The surface this nanobody covers on its target, a Uma2 family endonuclease from Eubacteriales, is made of a few strands, the helices flanking them and the loops in between. It mixes hydrophobic side chains with both positive and negative charges. Structures and effects on binding alike are computed from a model of the complex, and none is measured.

Target: MSTAVDYKHYREEIIDGKVYYMSPSANPIHGRIIGNVYYVFKSYLKGKTCQVFTDTIDVYLDDKKEDRVIPDVSVLCNKDCFTNRGYEGVPSLVVEVLSPTSVSRDRKIKFNLYEKYGVKEYWIIDPVNKVLEQYVLIDGKYSLEGIFVKLEEYDKERINENEISEFKSSFKTSIFDELVVAVDDIFE

Starting nanobody: DVQLVESGGGVVQPGGSLRLSCVASGYSVEDMYMGWYRQAPGKEREKVAHISSYGVTNYADSAKGRFTISRDESKNTVYLQMNSLRPEDTAAYYCRAIAIFRSGIYWGQGTLVTVSS

Co-folded model of the target and the binder:
Amino acid sequence: MSTAVDYKHYREEIIDGKVYYMSPSANPIHGRIIGNVYYVFKSYLKGKTCQVFTDTIDVYLDDKKEDRVIPDVSVLCNKDCFTNRGYEGVPSLVVEVLSPTSVSRDRKIKFNLYEKYGVKEYWIIDPVNKVLEQYVLIDGKYSLEGIFVKLEEYDKERINENEISEFKSSFKTSIFDELVVAVDDIFE
Amino acid sequence: DVQLVESGGGVVQPGGSLRLSCVASGYSVEDMYMGWYRQAPGKEREKVAHISSYGVTNYADSAKGRFTISRDESKNTVYLQMNSLRPEDTAAYYCRAIAIFRSGIYWGQGTLVTVSS
Repeated sequence: MSTAVDYKHYREEIIDGKVYYMSPSANPIHGRIIGNVYYVFKSYLKGKTCQVFTDTIDVYLDDKKEDRVIPDVSVLCNKDCFTNRGYEGVPSLVVEVLSPTSVSRDRKIKFNLYEKYGVKEYWIIDPVNKVLEQYVLIDGKYSLEGIFVKLEEYDKERINENEISEFKSSFKTSIFDELVVAVDDIFE
Repeated sequence: DVQLVESGGGVVQPGGSLRLSCVASGYSVEDMYMGWYRQAPGKEREKVAHISSYGVTNYADSAKGRFTISRDESKNTVYLQMNSLRPEDTAAYYCRAIAIFRSGIYWGQGTLVTVSS
């Protein structure tokens, strides 16, 4: 009888009908970044129709239930898609915070999945390097709109002064014209 | 540790082409945010092109339509194909990488491109 990993406390994702188990995060920085992202959107969305969720909602991307995800953060803008099981529709924006167990193939599968279903904006956050990649859907394909890095004082000492000016401190989403996101607020 | 080595620079006439190579070691280019930058004498270093770990490309306005960034995962190499070169493209060209789950920013030593008639 095996005493290997017990998945009963893991959340399941289904991609192309295959089951993927989400390991629990042990890294408090992962959870803190999720909370910071949530707060940025929640504060902006107060009194507005879109809603923001963390990893507590299942998102069903298709009617056949072959593509079901649990994004780290999702911005959900169609109130008619909320059901007692979660959200049955395509999010306007998804954020995934990478974990040390992420493998390149699994990350590419998710990237292609969100592009396929037409998620308008996709953020991929590396908590170790403090890098945010912002992808925006243009004509059915993701374009890399920006890459944003929080520079620590140690990093600033290691790079040339003229390189620092290329690192923007804030950016806008493609889905909300009036929201300005401070990079420091994400990685605080 | 991650190391980046550029090659392919040289002297070329206006209208010519060059292909720059950036060979990475110590980490897979599939797990890197990589790009080409350039710095002309007396000017700030500027982005030329980026390629994400997912293969999505982005170009500076000055490079669009003339330059192509690509990667060959089997050789662990990122390329910059530069066509229709102009004298204003004269610069030192640098490869930069940010490795997923590695701290820091990695640069190559640069390769010089001179476009002169």

Numbering is sequential along each chain rather than by an antibody scheme. Each step is compared with the parent, meaning the best design so far.

Step 1 combines Glu30Asp in CDR1 with Gly104Asn in CDR3, and is predicted to make the nanobody bind worse. In the parent, Glu30 forms a salt bridge with target Lys108, while Gly104 only grazes target Asn129 and Arg158. The variant cannot be placed with confidence. Aspartate's shorter reach or a new side chain at the glycine could be responsible, but the pair cannot be separated.

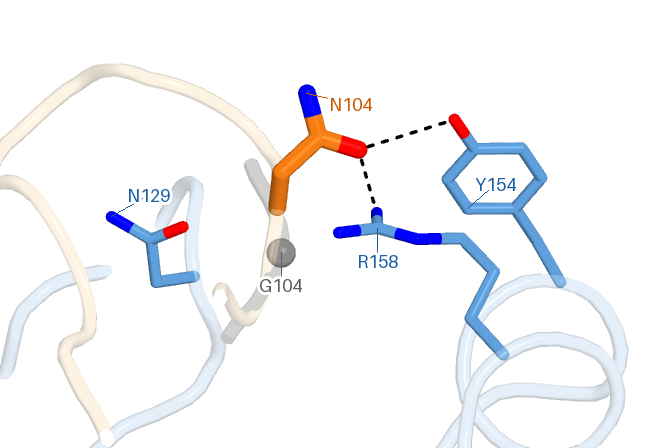
Gly104Asn near target Asn129, Tyr154 and Arg158, with the old side chain gray, the new one orange and target residues blue in these close-ups. Each close-up shows one of several predicted models, with close polar atoms joined by dashes; the description keeps to bonds found in a majority of the models.

Step 2 is Ser103Lys in CDR3, which the model suggests may well bind much more tightly than the parent. The serine has a backbone hydrogen bond to target Asn129, whereas the lysine just brushes Val128, Asn129, Glu152 and Asp155. A positive charge near two acids could help, though such light contacts hardly explain so large a gain. Elsewhere, binder Tyr33 picks up target Leu144, while binder Tyr54 and Ile98 lose some packing. This variant becomes the parent.

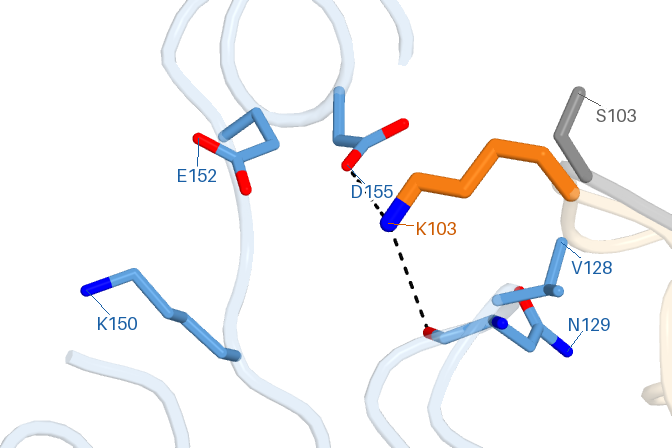
Ser103Lys beside target Val128, Asn129, Lys150, Glu152 and Asp155.

In step 3, Ser53Arg in CDR2 sharply lowers predicted binding. The serine sits at the edge of contact with target Arg107, Lys108 and Glu133, and the arginine variant has no reliable pose. A long cation probably fits poorly beside two positive target residues.

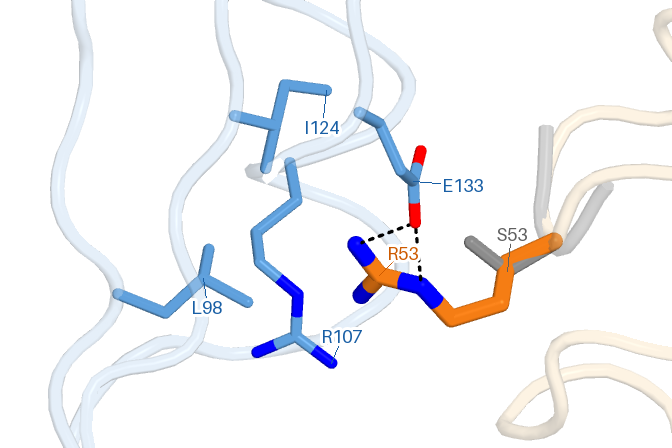
Ser53Arg with target Leu98, Arg107, Ile124 and Glu133.

Step 4, Phe101Arg in CDR3, is classed as strongly reducing computed affinity. The ring lies against target Leu98, Ser99, Pro100 and Val128, and its backbone hydrogen-bonds to Asp126. With arginine, the model settles on no convincing complex, suggesting that this largely nonpolar patch suits a hydrophobic side chain better than a charged one.

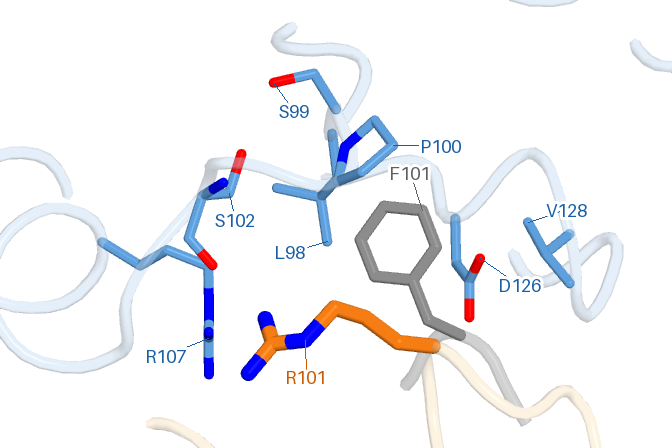
Phe101Arg laid onto the parent's pose, near target Leu98, Ser99, Pro100, Arg107, Asp126 and Val128.

Step 5 pairs Tyr54Ser in CDR2 with Gly104Ser in CDR3, and is expected to make the nanobody bind far worse. Tyr54 hydrogen-bonds to target Arg107 and rests against that residue, Phe111, Ile124 and Tyr135. Gly104 has a backbone hydrogen bond to target Asn129. The variant's pose is uncertain. Losing the ring is a plausible cause, but either replacement could contribute.

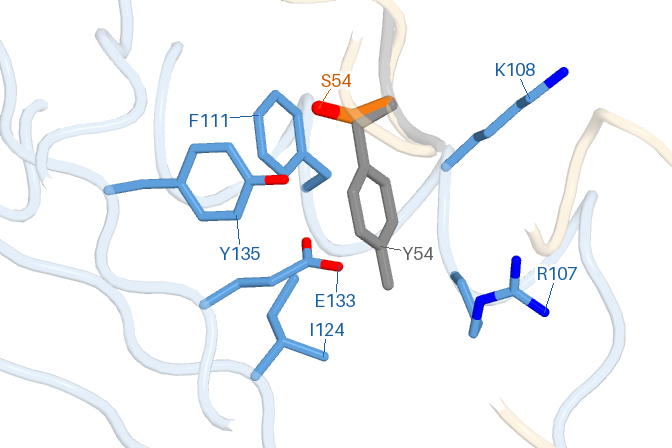
Tyr54Ser laid onto the parent's pose, among target Arg107, Lys108, Phe111, Ile124, Glu133 and Tyr135.

Step 6 is Lys103Leu, which by prediction may well bind much less tightly than the parent. Leucine still skims target Val128 and Asn129, but trades the acids Glu152 and Asp155 for a light touch on Tyr154. This spot may prefer a polar side chain, although the contacts alone say little about the size of the drop.

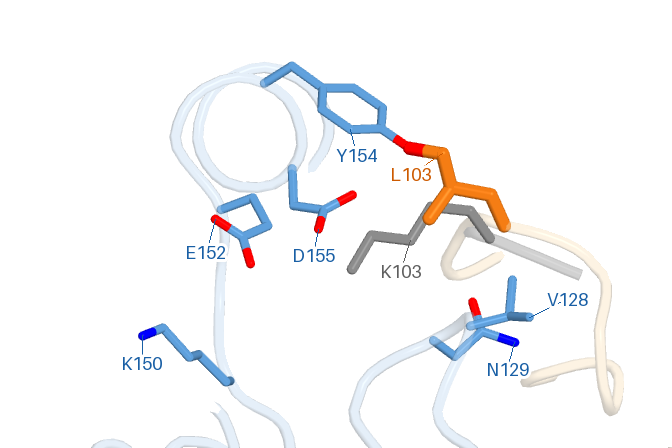
Lys103Leu near target Val128, Asn129, Glu152, Tyr154 and Asp155.

In step 7, Tyr54Asp greatly lowers modelled binding and leaves no dependable pose. Aspartate might seem a natural partner for target Arg107, but it cannot cover Phe111, Ile124 and Tyr135 as the ring does. Charge complementarity is apparently no substitute for that packing.

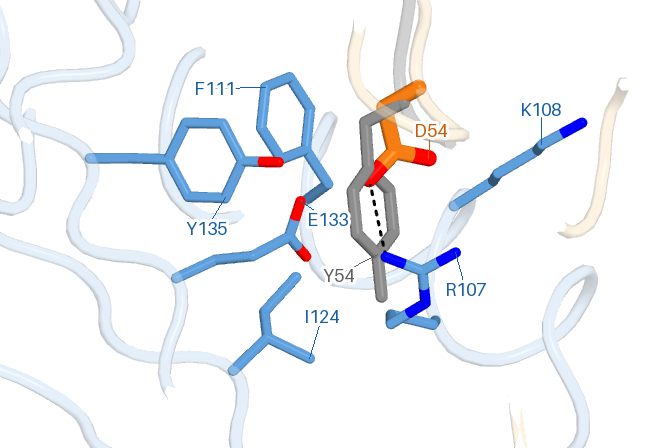
Tyr54Asp among target Arg107, Lys108, Phe111, Ile124 and Tyr135.

Step 8, Ile100Glu in CDR3, counts as a large loss of predicted affinity. The isoleucine makes only slight contact with target Leu98, Arg107 and Asp126, while the glutamate forms a salt bridge with Arg107. Meanwhile binder Tyr54 loses its hydrogen bond to that arginine and its packing on target Tyr135, though it gains Lys108. The new bridge may compete with Tyr54, and it also brings an acid near target Asp126.

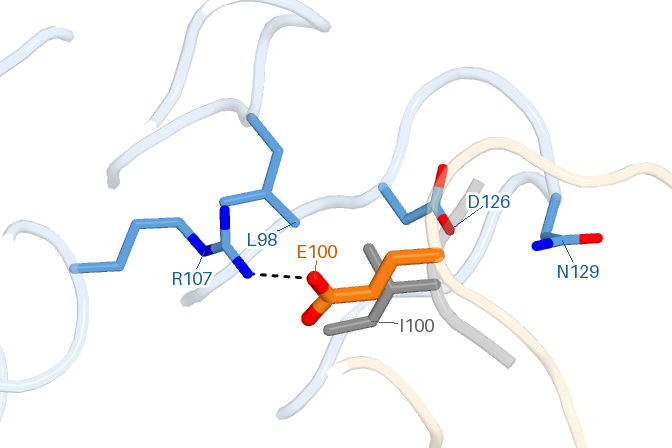
Ile100Glu with target Leu98, Arg107, Asp126 and Asn129.

Step 9 makes Ser52Arg in CDR2, and the nanobody is predicted to bind far worse. Serine hydrogen-bonds to target Tyr135, whereas arginine yields no trustworthy placement. The likely reading is that a small hydroxyl fits here and a bulky cation does not.

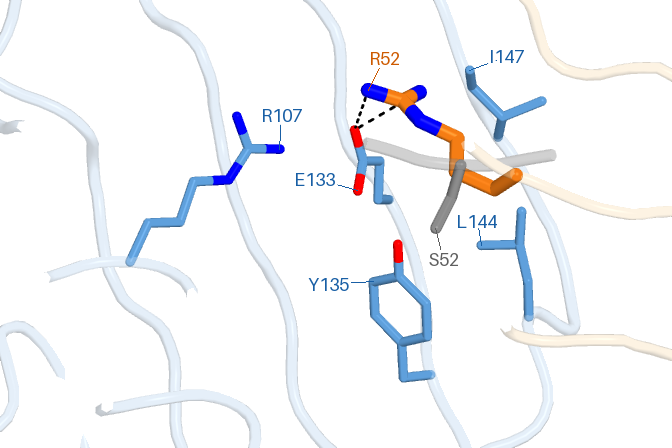
Ser52Arg near target Arg107, Glu133, Tyr135, Leu144 and Ile147.

Step 10 combines Tyr54Asn with Arg96Tyr in CDR3, and the modelled variant may well bind far less tightly than the parent. Asn54 scarcely reaches target Arg107, Phe111 and Tyr135, where the tyrosine packs closely. Tyr96 offers target Glu166 a hydrogen bond in place of arginine's salt bridge. Binder Tyr37 and His50 gain contacts, but binder Asp31 loses its bridge to target Arg107 and Phe101 loses some packing. The blame cannot be divided between the two replacements.

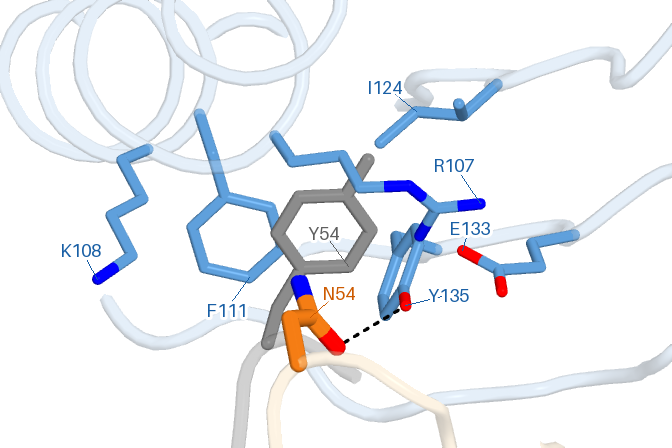
Tyr54Asn among target Arg107, Lys108, Phe111, Ile124 and Tyr135.

In step 11, Tyr33Trp in CDR1 lowers computed binding. Tyrosine lies against target Leu144 and Ile147, and tryptophan keeps only Ile147. The larger ring perhaps fits these strands less well, so more hydrophobic surface need not mean more contact.

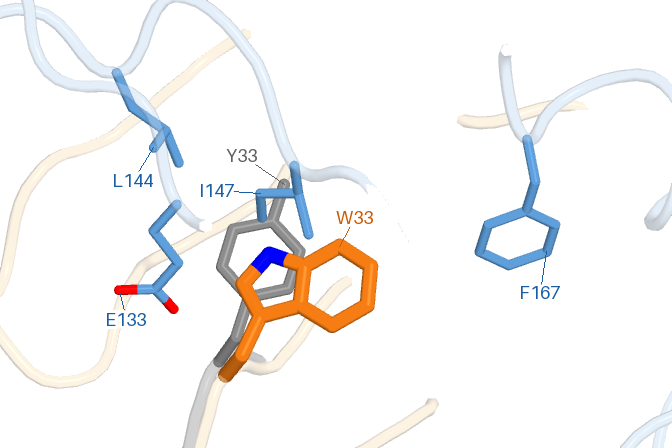
Tyr33Trp beside target Glu133, Leu144, Ile147 and Phe167.

Step 12, Tyr54Gly, is classed as strongly affinity-reducing in the prediction, with no credible pose. Glycine has no side chain to offer target Arg107, Phe111, Ile124 or Tyr135. Together with the aspartate result, this points to the ring's packing as an anchor of the interface.

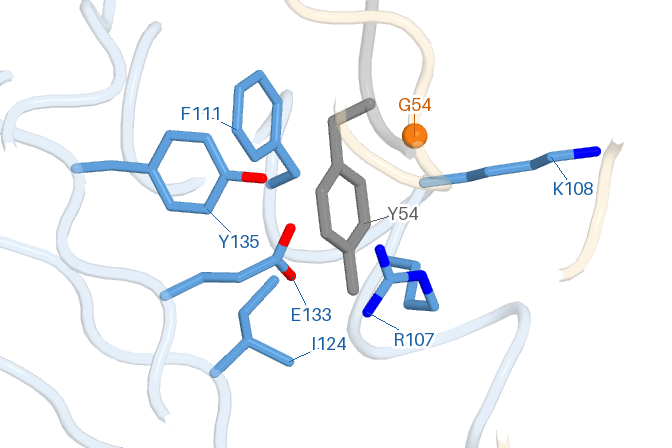
Tyr54Gly with target Arg107, Lys108, Phe111, Ile124 and Tyr135.

Step 13 is Phe101Leu, which is expected to make the nanobody bind better. Leucine retains the packing on target Leu98 and Ser99 and the backbone hydrogen bond to Asp126, while giving up Pro100 and Val128. Elsewhere, binder Ser53 gains a hydrogen bond to target Arg107, binder Tyr54 packs against Lys108, and binder Ile98 against Asn129. Unlike arginine, leucine keeps the site hydrophobic, and its smaller size may let the neighboring loops settle. It is carried forward alongside Lys103.

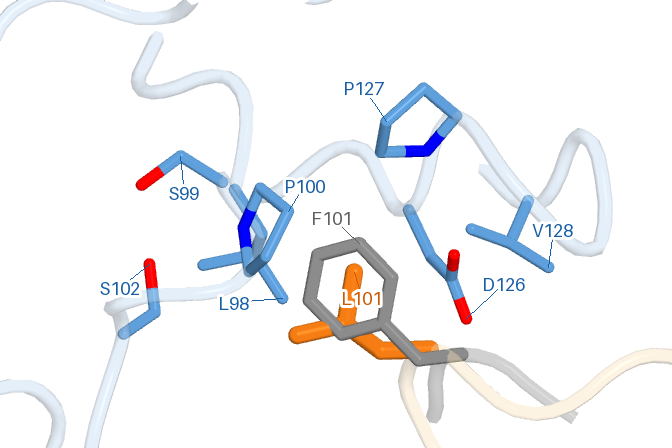
Phe101Leu near target Leu98, Ser99, Pro100, Asp126 and Val128.

Step 14 pairs Tyr33Leu with Lys103Ser, and on the model's estimate the variant may well bind more tightly than the parent. In this parent Tyr33 packs only against target Ile147, whereas leucine also reaches Glu133. Lys103 now has a salt bridge to target Asp155, which the restored serine gives up for faint contact with Val128 and Asn129. Binder Asp31 gains a hydrogen bond to target Ser104, while binder Ser53 and Tyr54 lose theirs to Arg107 and binder Arg45 loses a bridge to Glu163. Neither replacement can take sole credit, but the lysine is evidently dispensable in this setting. Both are kept.

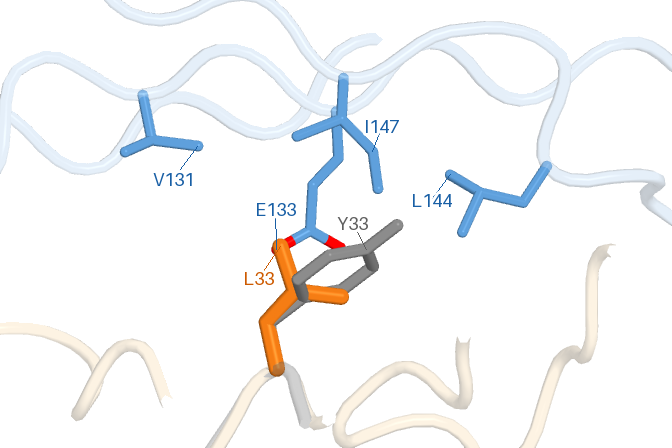
Tyr33Leu beside target Val131, Glu133, Leu144 and Ile147.

In step 15, Asn58Leu in CDR2 keeps predicted binding about steady. Both side chains pack against target Leu144, but only asparagine hydrogen-bonds to its backbone. Framework Arg45 of the binder regains its salt bridge with target Glu163, which may offset the loss. The parent stays.

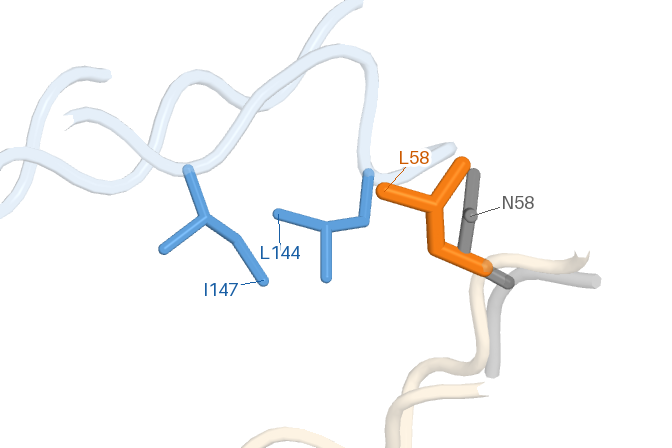
Asn58Leu next to target Leu144 and Ile147.

The best design overall is the one from step 14. It differs from the start only by Tyr33Leu and Phe101Leu, has a confidently modelled interface, and is predicted to bind far better.

Final nanobody: DVQLVESGGGVVQPGGSLRLSCVASGYSVEDMLMGWYRQAPGKEREKVAHISSYGVTNYADSAKGRFTISRDESKNTVYLQMNSLRPEDTAAYYCRAIAILRSGIYWGQGTLVTVSS

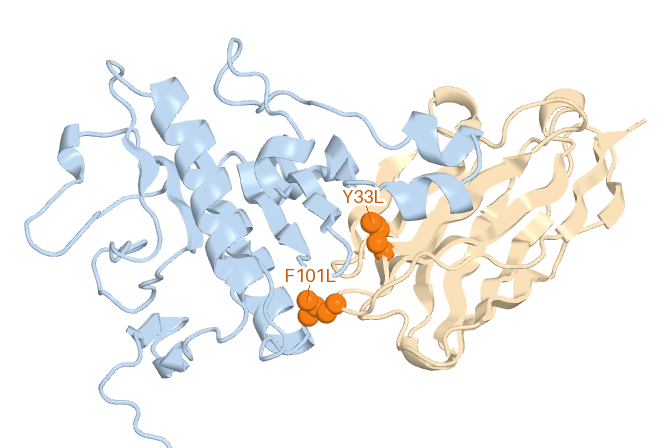
The final complex, with the target pale blue, the binder pale orange and the side chains that differ from the start as orange spheres.

For this target, the predictions favor keeping the binder's Tyr54 against target Arg107, Lys108, Phe111 and Ile124, with small serines beside it at 52 and 53. They favor a compact hydrophobe at binder position 101 against target Leu98 and Ser99. Leucine at 33, over target Glu133 and Ile147, also fits, though it is only tested in a pair. Position 103 does well with lysine or serine depending on context, and 58 accepts asparagine or leucine.

The final model also uses binder Val56 against target Phe111, Tyr135 and Leu144, backbone hydrogen bonds from CDR3 to target Asp126 and Asn129, and salt bridges from binder Asp31 and Arg96 to target Arg107 and Glu166. On the binder, the predictions argue against shrinking Tyr54, and against arginine at 52, 53 or 101, glutamate at 100, tryptophan at 33 and leucine at 103.